# Side-chain replacements in a minibinder against a Hydrogenophaga DUF3658 protein

The target is a DUF3658 domain-containing protein from Hydrogenophaga. The site is a mostly helical surface in its N-terminal part, rich in leucine, alanine and valine, with a few polar and charged side chains among them.

Target sequence: MARSDLQSACQTLAEALGALEQHVLALPAGPQRSHCLQAVHRMTHVFETELRIPLSQPAPEPALPVTGPEDALMRQIDDCLLDALTAEWRRAARVVGAAVAEWPDMPLEHFAQRLQVLAQAGRLQVRGDFTSLLHSEVRLPDVN

The binder has 63 residues and meets this surface with two helices.

Starting binder sequence: SFADLSPKEQEEYRNMMAREAFNSLIRMLKDARREVVEKGISDRIARVLQGIIEEAKSAKSLL

A model of the two together, with the target as the first chain:
């Protein structure tokens, strides 16, 4: 599915959520209506924050200045992941394992997110099962 | 017409319309999730869509 197709699907889903809200508002006042309306609002919130807004945003710009300790930590993690790459395909789990050794208290999903950000920025290549990054392979990109 | 229905029949009609709106949303969400999974776009997006599907099913079951 191309990005424009995803944006069209998001618009259709937003319209369906709006229509659903209107039908729920037409129900008689009471616990049933209140519960369904709360569910619609929770679904709408998740849809906006987890799908619609992230899909509408451009890719992050590379090389932003470091402005605080959290930015410096992210740069250190990214450097560690990049240092574990080679020109040969390598399991992402092995690459993440290098970062886990340095930051054992950090959630594993954070490192998978960093790999995805680096791939989107063109700093590494991914192949394999994209539904689970840790089952995928990664390597340094080809340069011309 | 809707105005010709008794108050009980009007309530039943509104309930049916709400259930059908939930069904329509669930179908669209399932179709979107299937495409995301089949194309390998994002595991996170697939999980978010599944969570919304489950929320919609749970709420619908109260109608």
């Amino acid at each position: 599915m191309a990005r424009s197709d995803l944006q069209s699907a998001c618009q259709t889903l937003a319209e369906a959520l709006g229509a659903l809200e209107q039908h729920v508002l037409a129900l008689p006042a009471g616990p049933q209506r209140s519960h369904c309306l709360q569910a619609v609002h929770r679904m709408t919130h998740v849809f906006e924050t987890e799908l619609r807004i992230p899909l509408s945003q451009p890719a992050p710009e590379p090389a932003l200045p470091v402005t605080g300790p959290e930015d410096a930590l992210m740069r250190q993690i990214d450097d560690c992941l990049l240092d574990a790459l080679t020109a040969e395909w390598r399991r992402a789990a092995r690459v993440v394992g290098a970062a886990v050794a340095e930051w054992p208290d950090m959630p594993l999903e954070h490192f998978a997110q960093r790999l995805q950000v680096l791939a989107q920025a063109g700093r590494l290549q991914v192949r394999g099962d994209f539904t689970s990054l840790l089952h995928s392979e990664v390597r340094l990109p080809d340069v011309n | 017409s809707f105005a010709d229905l008794s108050p009980k029949e009007q309530e039943e009609y509104r309930n049916m319309m709400a259930r059908e709106a939930f069904n329509s949303l669930i179908r669209m969400l399932k179709d979107a999730r299937r495409e995301v999974v089949e194309k390998g776009i994002s595991d996170r997006i697939a999980r978010v869509l599944q969570g919304i599907i489950e929320e919609a099913k749970s709420a619908k079951s109260l109608l």

Every structure and binding outcome here is a computational prediction, and none comes from an assay. Each variant is built on the best design so far, which I call the template, and is compared with it.

At the start, the binder's first helix lays Ala18, Ala21, Phe22, Leu25 and Leu29 along the target's Leu27, Leu20, Leu17 and Leu13. Its second helix covers the target's Met43, Val46 and Leu51, with salt bridges from binder Arg44 to target Glu50 and from binder Glu55 to target Arg42.

## 1. Ala18 to Leu

With Ala18 changed to Leu, predicted binding is far worse. The alanine, in the first helix, rests against the target's Leu27, whereas the leucine variant cannot be placed reliably on the target. The likely reason is that a space suited to a methyl group cannot take a long, branched side chain. The starting design remains the template.

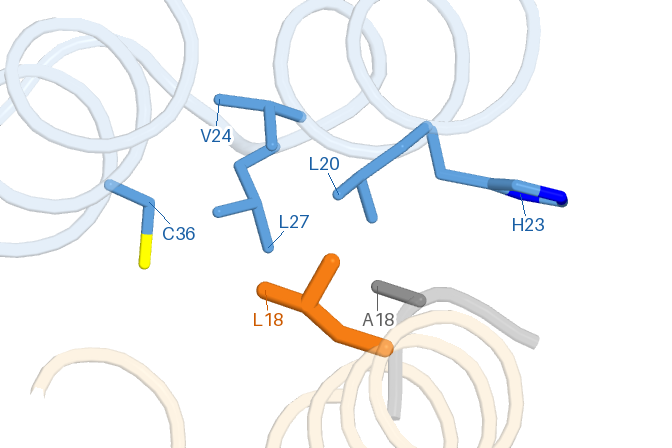
Binder Ala18 to Leu, with the old side chain in gray, the new one in orange and the target's Leu20, His23, Val24, Leu27 and Cys36 in blue. The close-ups each come from a single predicted structure, whose polar contacts are dashed; a bond that most other predictions lack is treated as absent in the text.

## 2. Leu25 to Ala and Leu62 to Phe

Introduced together, Leu25 to Ala and Leu62 to Phe are about neutral for predicted binding. In the first helix, Leu25 lies against the target's Leu17 and Met43, while alanine only grazes target Leu20. At the end of the second helix, Phe62 keeps the leucine's backbone hydrogen bond to target Gln32 and its contact with His35. Binder Ile45 also picks up target Leu55. Either Leu25 is dispensable or gains elsewhere offset its loss. Neither replacement is kept.

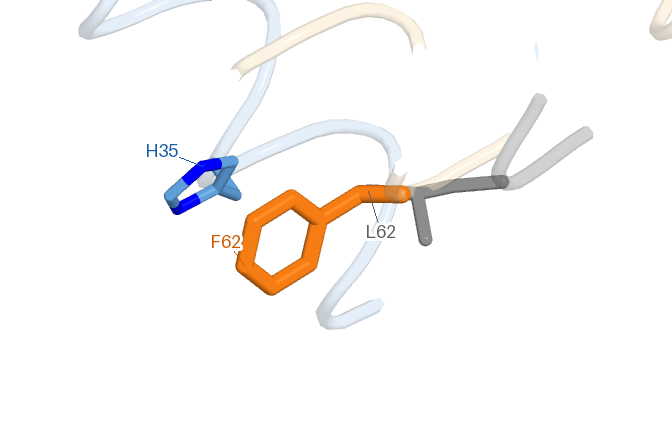
Binder Leu62 to Phe beside the target's His35.

## 3. Glu11 to Lys and Arg14 to Leu

Against the template, the variant with Glu11 to Lys and Arg14 to Leu is predicted to bind better. Both positions lie early in the first helix and keep their target partners, Pro28 for position 11 and Ala26 for position 14. Leucine may suit a small nonpolar neighbour better than arginine does, but the unchanged contacts do not explain the gain or assign it to either replacement. Both enter the template.

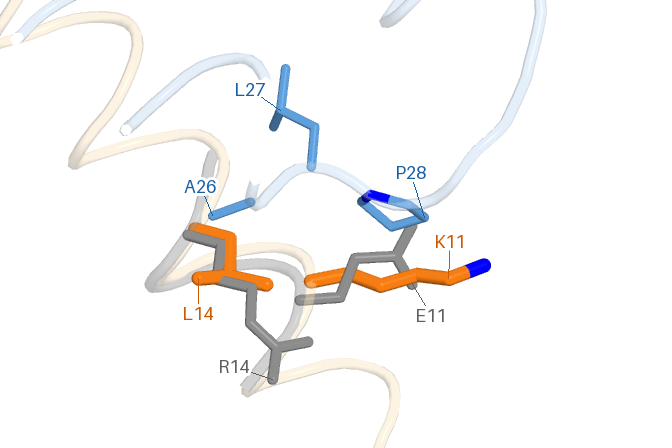
Binder Arg14 to Leu and Glu11 to Lys, with the target's Ala26, Leu27 and Pro28.

## 4. Phe22 to Val and Leu63 to Met

With Phe22 to Val and Leu63 to Met, modelled binding is much weaker. In the template, Phe22 reaches from the first helix to the target's Leu20, Val24 and Cys36, and the terminal Leu63 meets target Gln32 and Cys36. The variant has no dependable bound arrangement. Valine is probably too short to fill the ring's place, although the methionine may share the responsibility. Both are discarded.

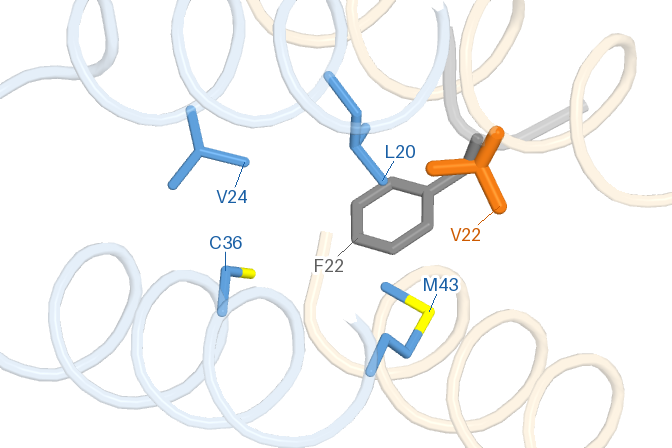
Binder Phe22 to Val among the target's Leu20, Val24, Cys36 and Met43.

## 5. Val48 to Ile

In this binder, Val48 to Ile is a setback for predicted binding. Either side chain sits on the second helix against the target's Glu50 and Leu51, so the contacts offer no explanation. Perhaps valine already fills the available room and the extra carbon fits awkwardly. The template keeps Val48.

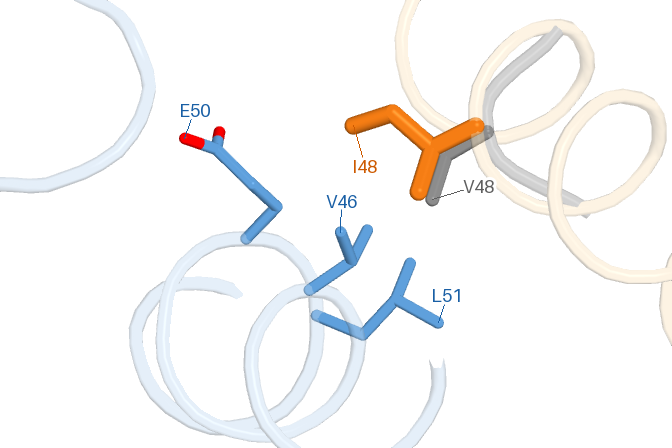
Binder Val48 to Ile near the target's Val46, Glu50 and Leu51.

## 6. Ala18 to Pro

Compared with the template, Ala18 to Pro gives better computed binding. Proline retains the contact with target Leu27 and adds His23. Elsewhere, target Cys36 exchanges binder Phe22 for Leu62, and binder Lys11 and Leu14 lose touch with target Pro28 and Ala26.

Proline usually disturbs a helix because it lacks a backbone amide hydrogen. Here its compact ring may fit where leucine apparently does not, with some adjustment of the preceding turns. Pro18 is carried forward.

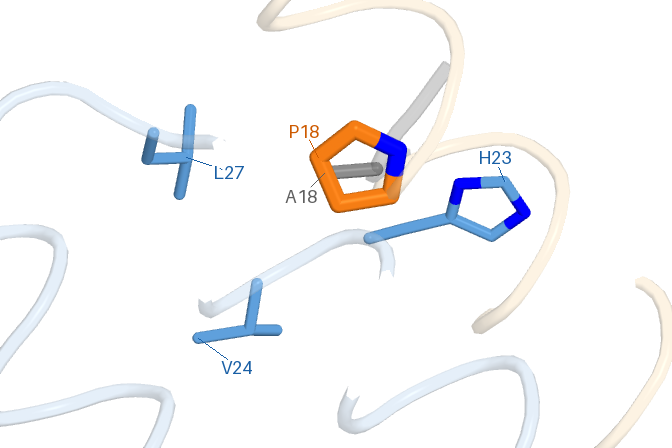
Binder Ala18 to Pro, with the target's His23, Val24 and Leu27.

## 7. Pro18 to Glu and Leu25 to Ile

Under the replacements Pro18 to Glu and Leu25 to Ile, predicted binding falls sharply. The template's Pro18 touches target His23 and Leu27, and its Leu25 touches target Leu17 and Met43, but the variant's placement is too uncertain to assign contacts. I suspect the cost of putting a larger, charged side chain beside Leu27, though the β-branched isoleucine could also contribute. The template is unchanged.

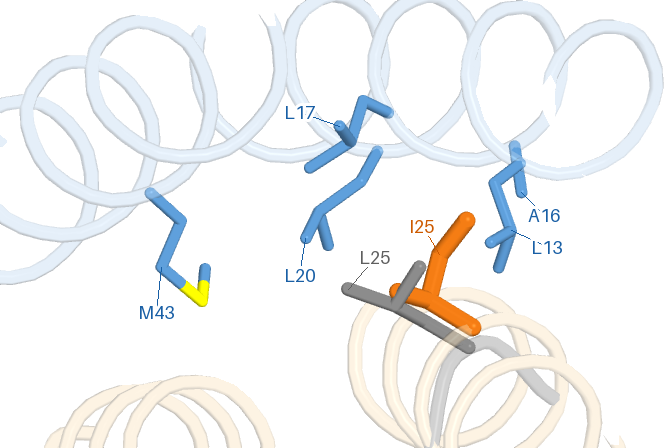
Binder Leu25 to Ile, with the variant laid onto the earlier design's pose, near the target's Leu13, Ala16, Leu17, Leu20 and Met43.

## 8. Pro18 to Glu and Glu55 to Tyr

Made together, Pro18 to Glu and Glu55 to Tyr are a large setback for modelled binding. The binder adopts a different pose. Position 18 leaves target His23 and Leu27 for a salt bridge with Arg3 and a contact with Leu55. On the binder's second helix, position 55 gives up its salt bridge to target Arg42 and its contact with Met43, and the tyrosine lies against Ala9, Thr12 and Leu13 instead.

Both Glu18 variants fare badly, which casts suspicion on the glutamate without isolating it, and the lost Arg42 pairing may matter too. Neither replacement is retained.

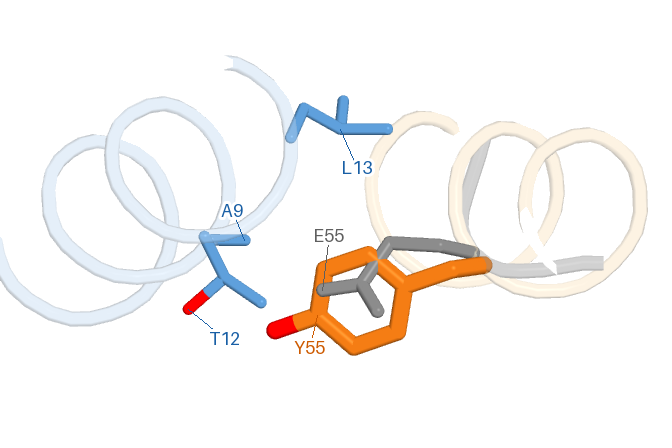
Binder Glu55 to Tyr, with the old binder laid onto the new pose, beside the target's Ala9, Thr12 and Leu13.

## 9. Ala32 to Leu

Relative to the template, Ala32 to Leu is predicted to improve binding. The alanine, late in the first helix, has no consistent partner, while leucine reaches the target's Met1 and Ala9. The longer side chain presumably covers nonpolar surface that alanine leaves open. The same replacement is costly at position 18, where alanine already meets the target, so the value of added bulk seems to depend on having a gap to fill. Leu32 joins the template.

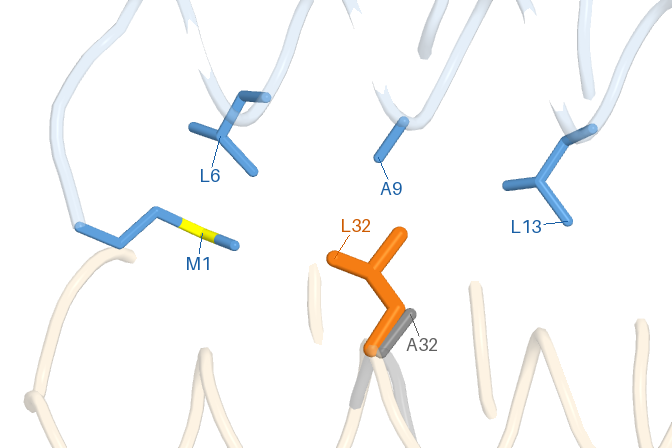
Binder Ala32 to Leu, with the old binder laid onto the new pose, near the target's Met1, Leu6, Ala9 and Leu13.

## 10. Pro18 to Ala and Ile52 to Leu

With Pro18 to Ala and Ile52 to Leu, computed binding is better. The restored alanine holds both of proline's target partners, His23 and Leu27. In the second helix, Leu52 keeps target Met43 and Val46 but lets go of Phe47. Binder Leu14, Phe22 and Met28 gain contacts with target Ala26, Val24 and Thr12, respectively, while binder Leu49 loses target Leu51.

Both new residues favor a helix more than those they replace, which may help the binder settle, but their contributions cannot be separated. This variant becomes the template.

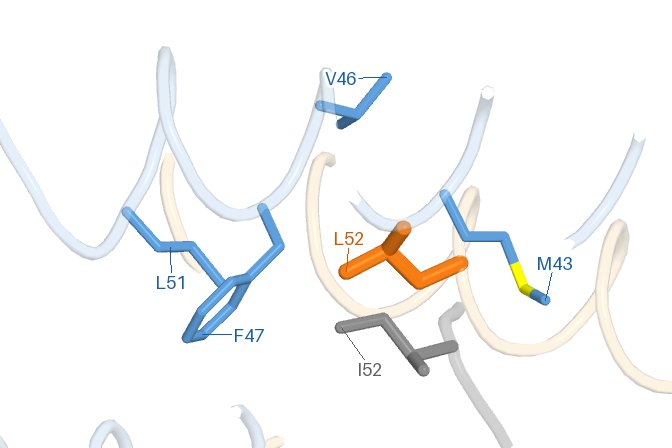
Binder Ile52 to Leu, with the target's Met43, Val46, Phe47 and Leu51.

## 11. Asn15 to Gln and Leu62 to Tyr

Introduced into this binder, Asn15 to Gln and Leu62 to Tyr make little difference to predicted binding. Asn15, in the first helix, only brushes target Leu27 and Gln32, whereas the longer glutamine lies against Gln32 and hydrogen-bonds to it. Tyr62 keeps the backbone bond to target Gln32 and the His35 contact but loses Cys36. Binder Phe22 picks up that cysteine, and binder Leu63 gains target Leu27. The new hydrogen bond may earn little because it replaces bonds to water. The template stays as it is.

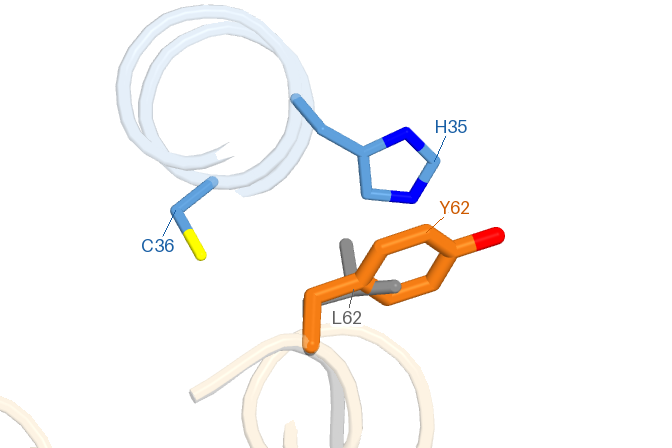
Binder Leu62 to Tyr beside the target's His35 and Cys36.

## 12. Lys39 to Leu

Set against the template, Lys39 to Leu gives weaker predicted binding. At the end of the first helix, lysine touches target Met1, and leucine touches both Met1 and Leu6. However, binder Leu32 loses target Met1 and Ala9, and binder Ile41 also loses Met1. New contacts from binder Phe22, Ile45 and Leu49 to target Cys36, Leu55 and Leu51, respectively, apparently do not compensate. The leucine may compete with its own neighbours for the target's N-terminus. Lys39 stays.

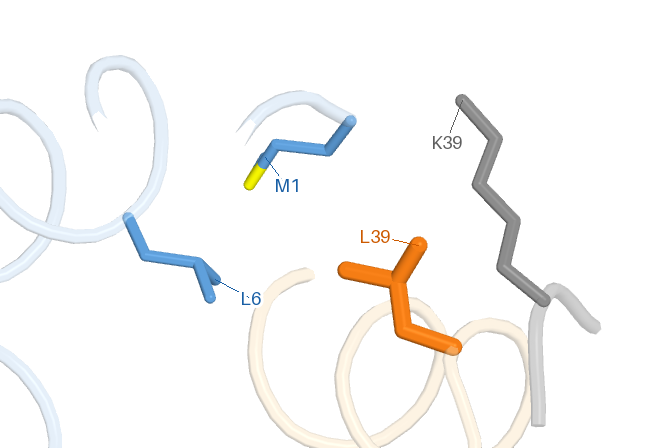
Binder Lys39 to Leu, with the target's Met1 and Leu6.

## 13. Leu29 to Trp and Leu62 to Thr

With Leu29 to Trp and Leu62 to Thr, binding is expected to be far worse. In the first helix, Leu29 contacts target Leu13, and tryptophan extends to Leu17 and Met43 as well. Thr62 retains the backbone bond to target Gln32 and the His35 contact but loses Cys36. Among other shifts, binder Leu25 loses target Met43, and binder Phe22 trades target Val24 for Cys36. The bulky indole may disrupt the surrounding packing, though the threonine could also cost something. Both are dropped.

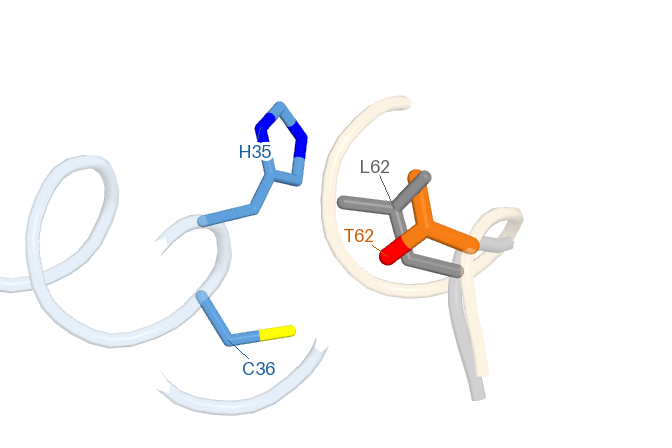
Binder Leu62 to Thr near the target's His35 and Cys36.

## 14. Leu63 to Asp

Placed in the template, Leu63 to Asp is a major setback for predicted binding. The binder's last residue ordinarily rests on target Gln32 and Cys36, and with aspartate no convincing complex emerges. The replacement removes nonpolar surface and adds a negative charge beside the terminal carboxylate, which probably makes this end harder to draw out of water. Leu63 is retained.

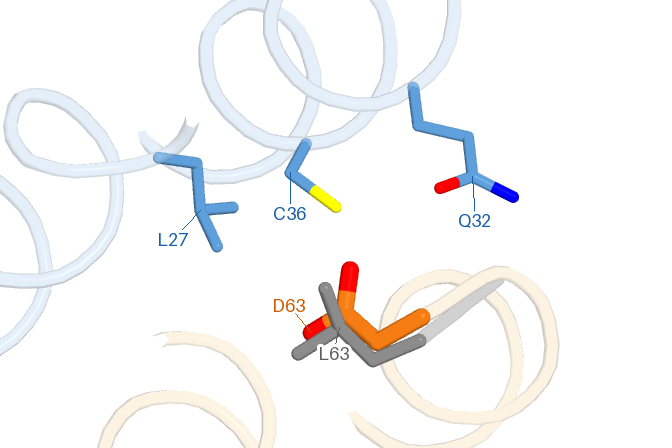
Binder Leu63 to Asp, with the target's Leu27, Gln32 and Cys36.

## 15. Leu52 to Tyr and Leu63 to Val

Compared with the template, the variant carrying Leu52 to Tyr and Leu63 to Val is predicted to bind far less well. Leu52 normally meets target Met43 and Val46, and Leu63 meets target Gln32 and Cys36, but the variant's position on the target is unresolved. Tyrosine may be too large and polar for the first site, valine may be too short for the second, or both may apply. The template keeps both leucines.

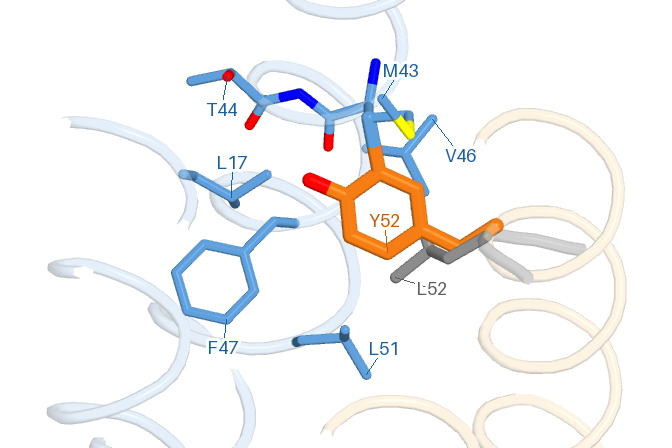
Binder Leu52 to Tyr among the target's Leu17, Met43, Thr44, Val46, Phe47 and Leu51.

## 16. Leu29 to Tyr

With Leu29 changed to Tyr, modelled binding is far worse. Tyrosine keeps target Leu13 and adds Met43, but binder Phe22 loses target Val24 and binder Leu32 loses target Ala9. Binder Phe22, Met28 and Ile45 do gain target Cys36, Leu13 and Leu55, respectively. This replacement acts alone and echoes the tryptophan variant, supporting the inference that a large aromatic at position 29 upsets the fit along the first helix. It is not kept.

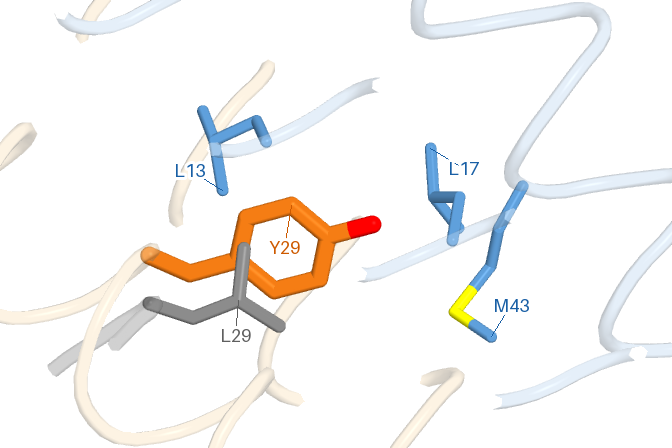
Binder Leu29 to Tyr beside the target's Leu13, Leu17 and Met43.

## The resulting design and what the target wants

The best design is variant 10, which is predicted to bind far better than the starting binder and has a confidently modelled interface. It carries Glu11 to Lys, Arg14 to Leu, Ala32 to Leu and Ile52 to Leu, with position 18 back at alanine.

Final binder sequence: SFADLSPKEQKEYLNMMAREAFNSLIRMLKDLRREVVEKGISDRIARVLQGLIEEAKSAKSLL

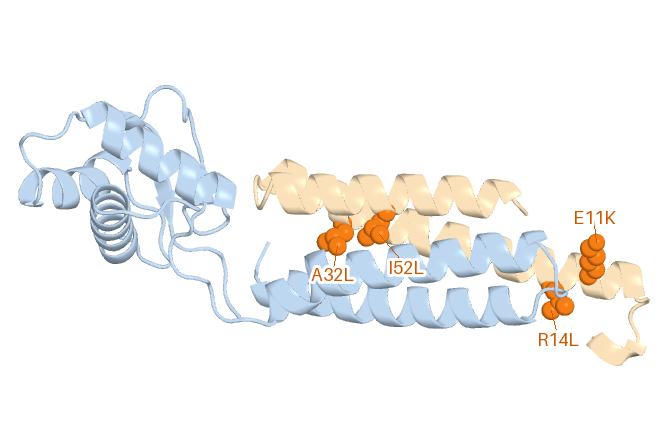
The whole final complex, with the target in pale blue, the binder in pale orange and the side chains that differ from the start as orange spheres.

The predictions favor a nonpolar binder face with closely matched side-chain sizes. On the first helix, that means a compact alanine or proline at 18 against target His23 and Leu27, leucine at 29 against target Leu13, and leucine at 32 reaching target Met1, Leu6 and Ala9. Binder Phe22, over target Leu20 and Val24, appears worth keeping, as do Lys11 and Leu14, although that evidence comes from paired replacements.

On the second helix, the favored design has Val48 against target Glu50 and Leu51, and Leu52 against target Met43 and Val46. Binder Arg44 and Glu55 flank them with salt bridges to target Glu50 and Arg42, neither tested in isolation. At the binder's tail, the predictions favor leucine at 63 against target Gln32 and Cys36, while position 62, which hydrogen-bonds through its backbone, seems to tolerate an aromatic ring.

In the binder, the predictions argue against leucine and probably glutamate at 18, large aromatics at 29 and possibly 52, aspartate at 63, isoleucine at 48 and leucine at 39. They favor added nonpolar bulk where it reaches uncovered target surface without displacing neighbouring contacts.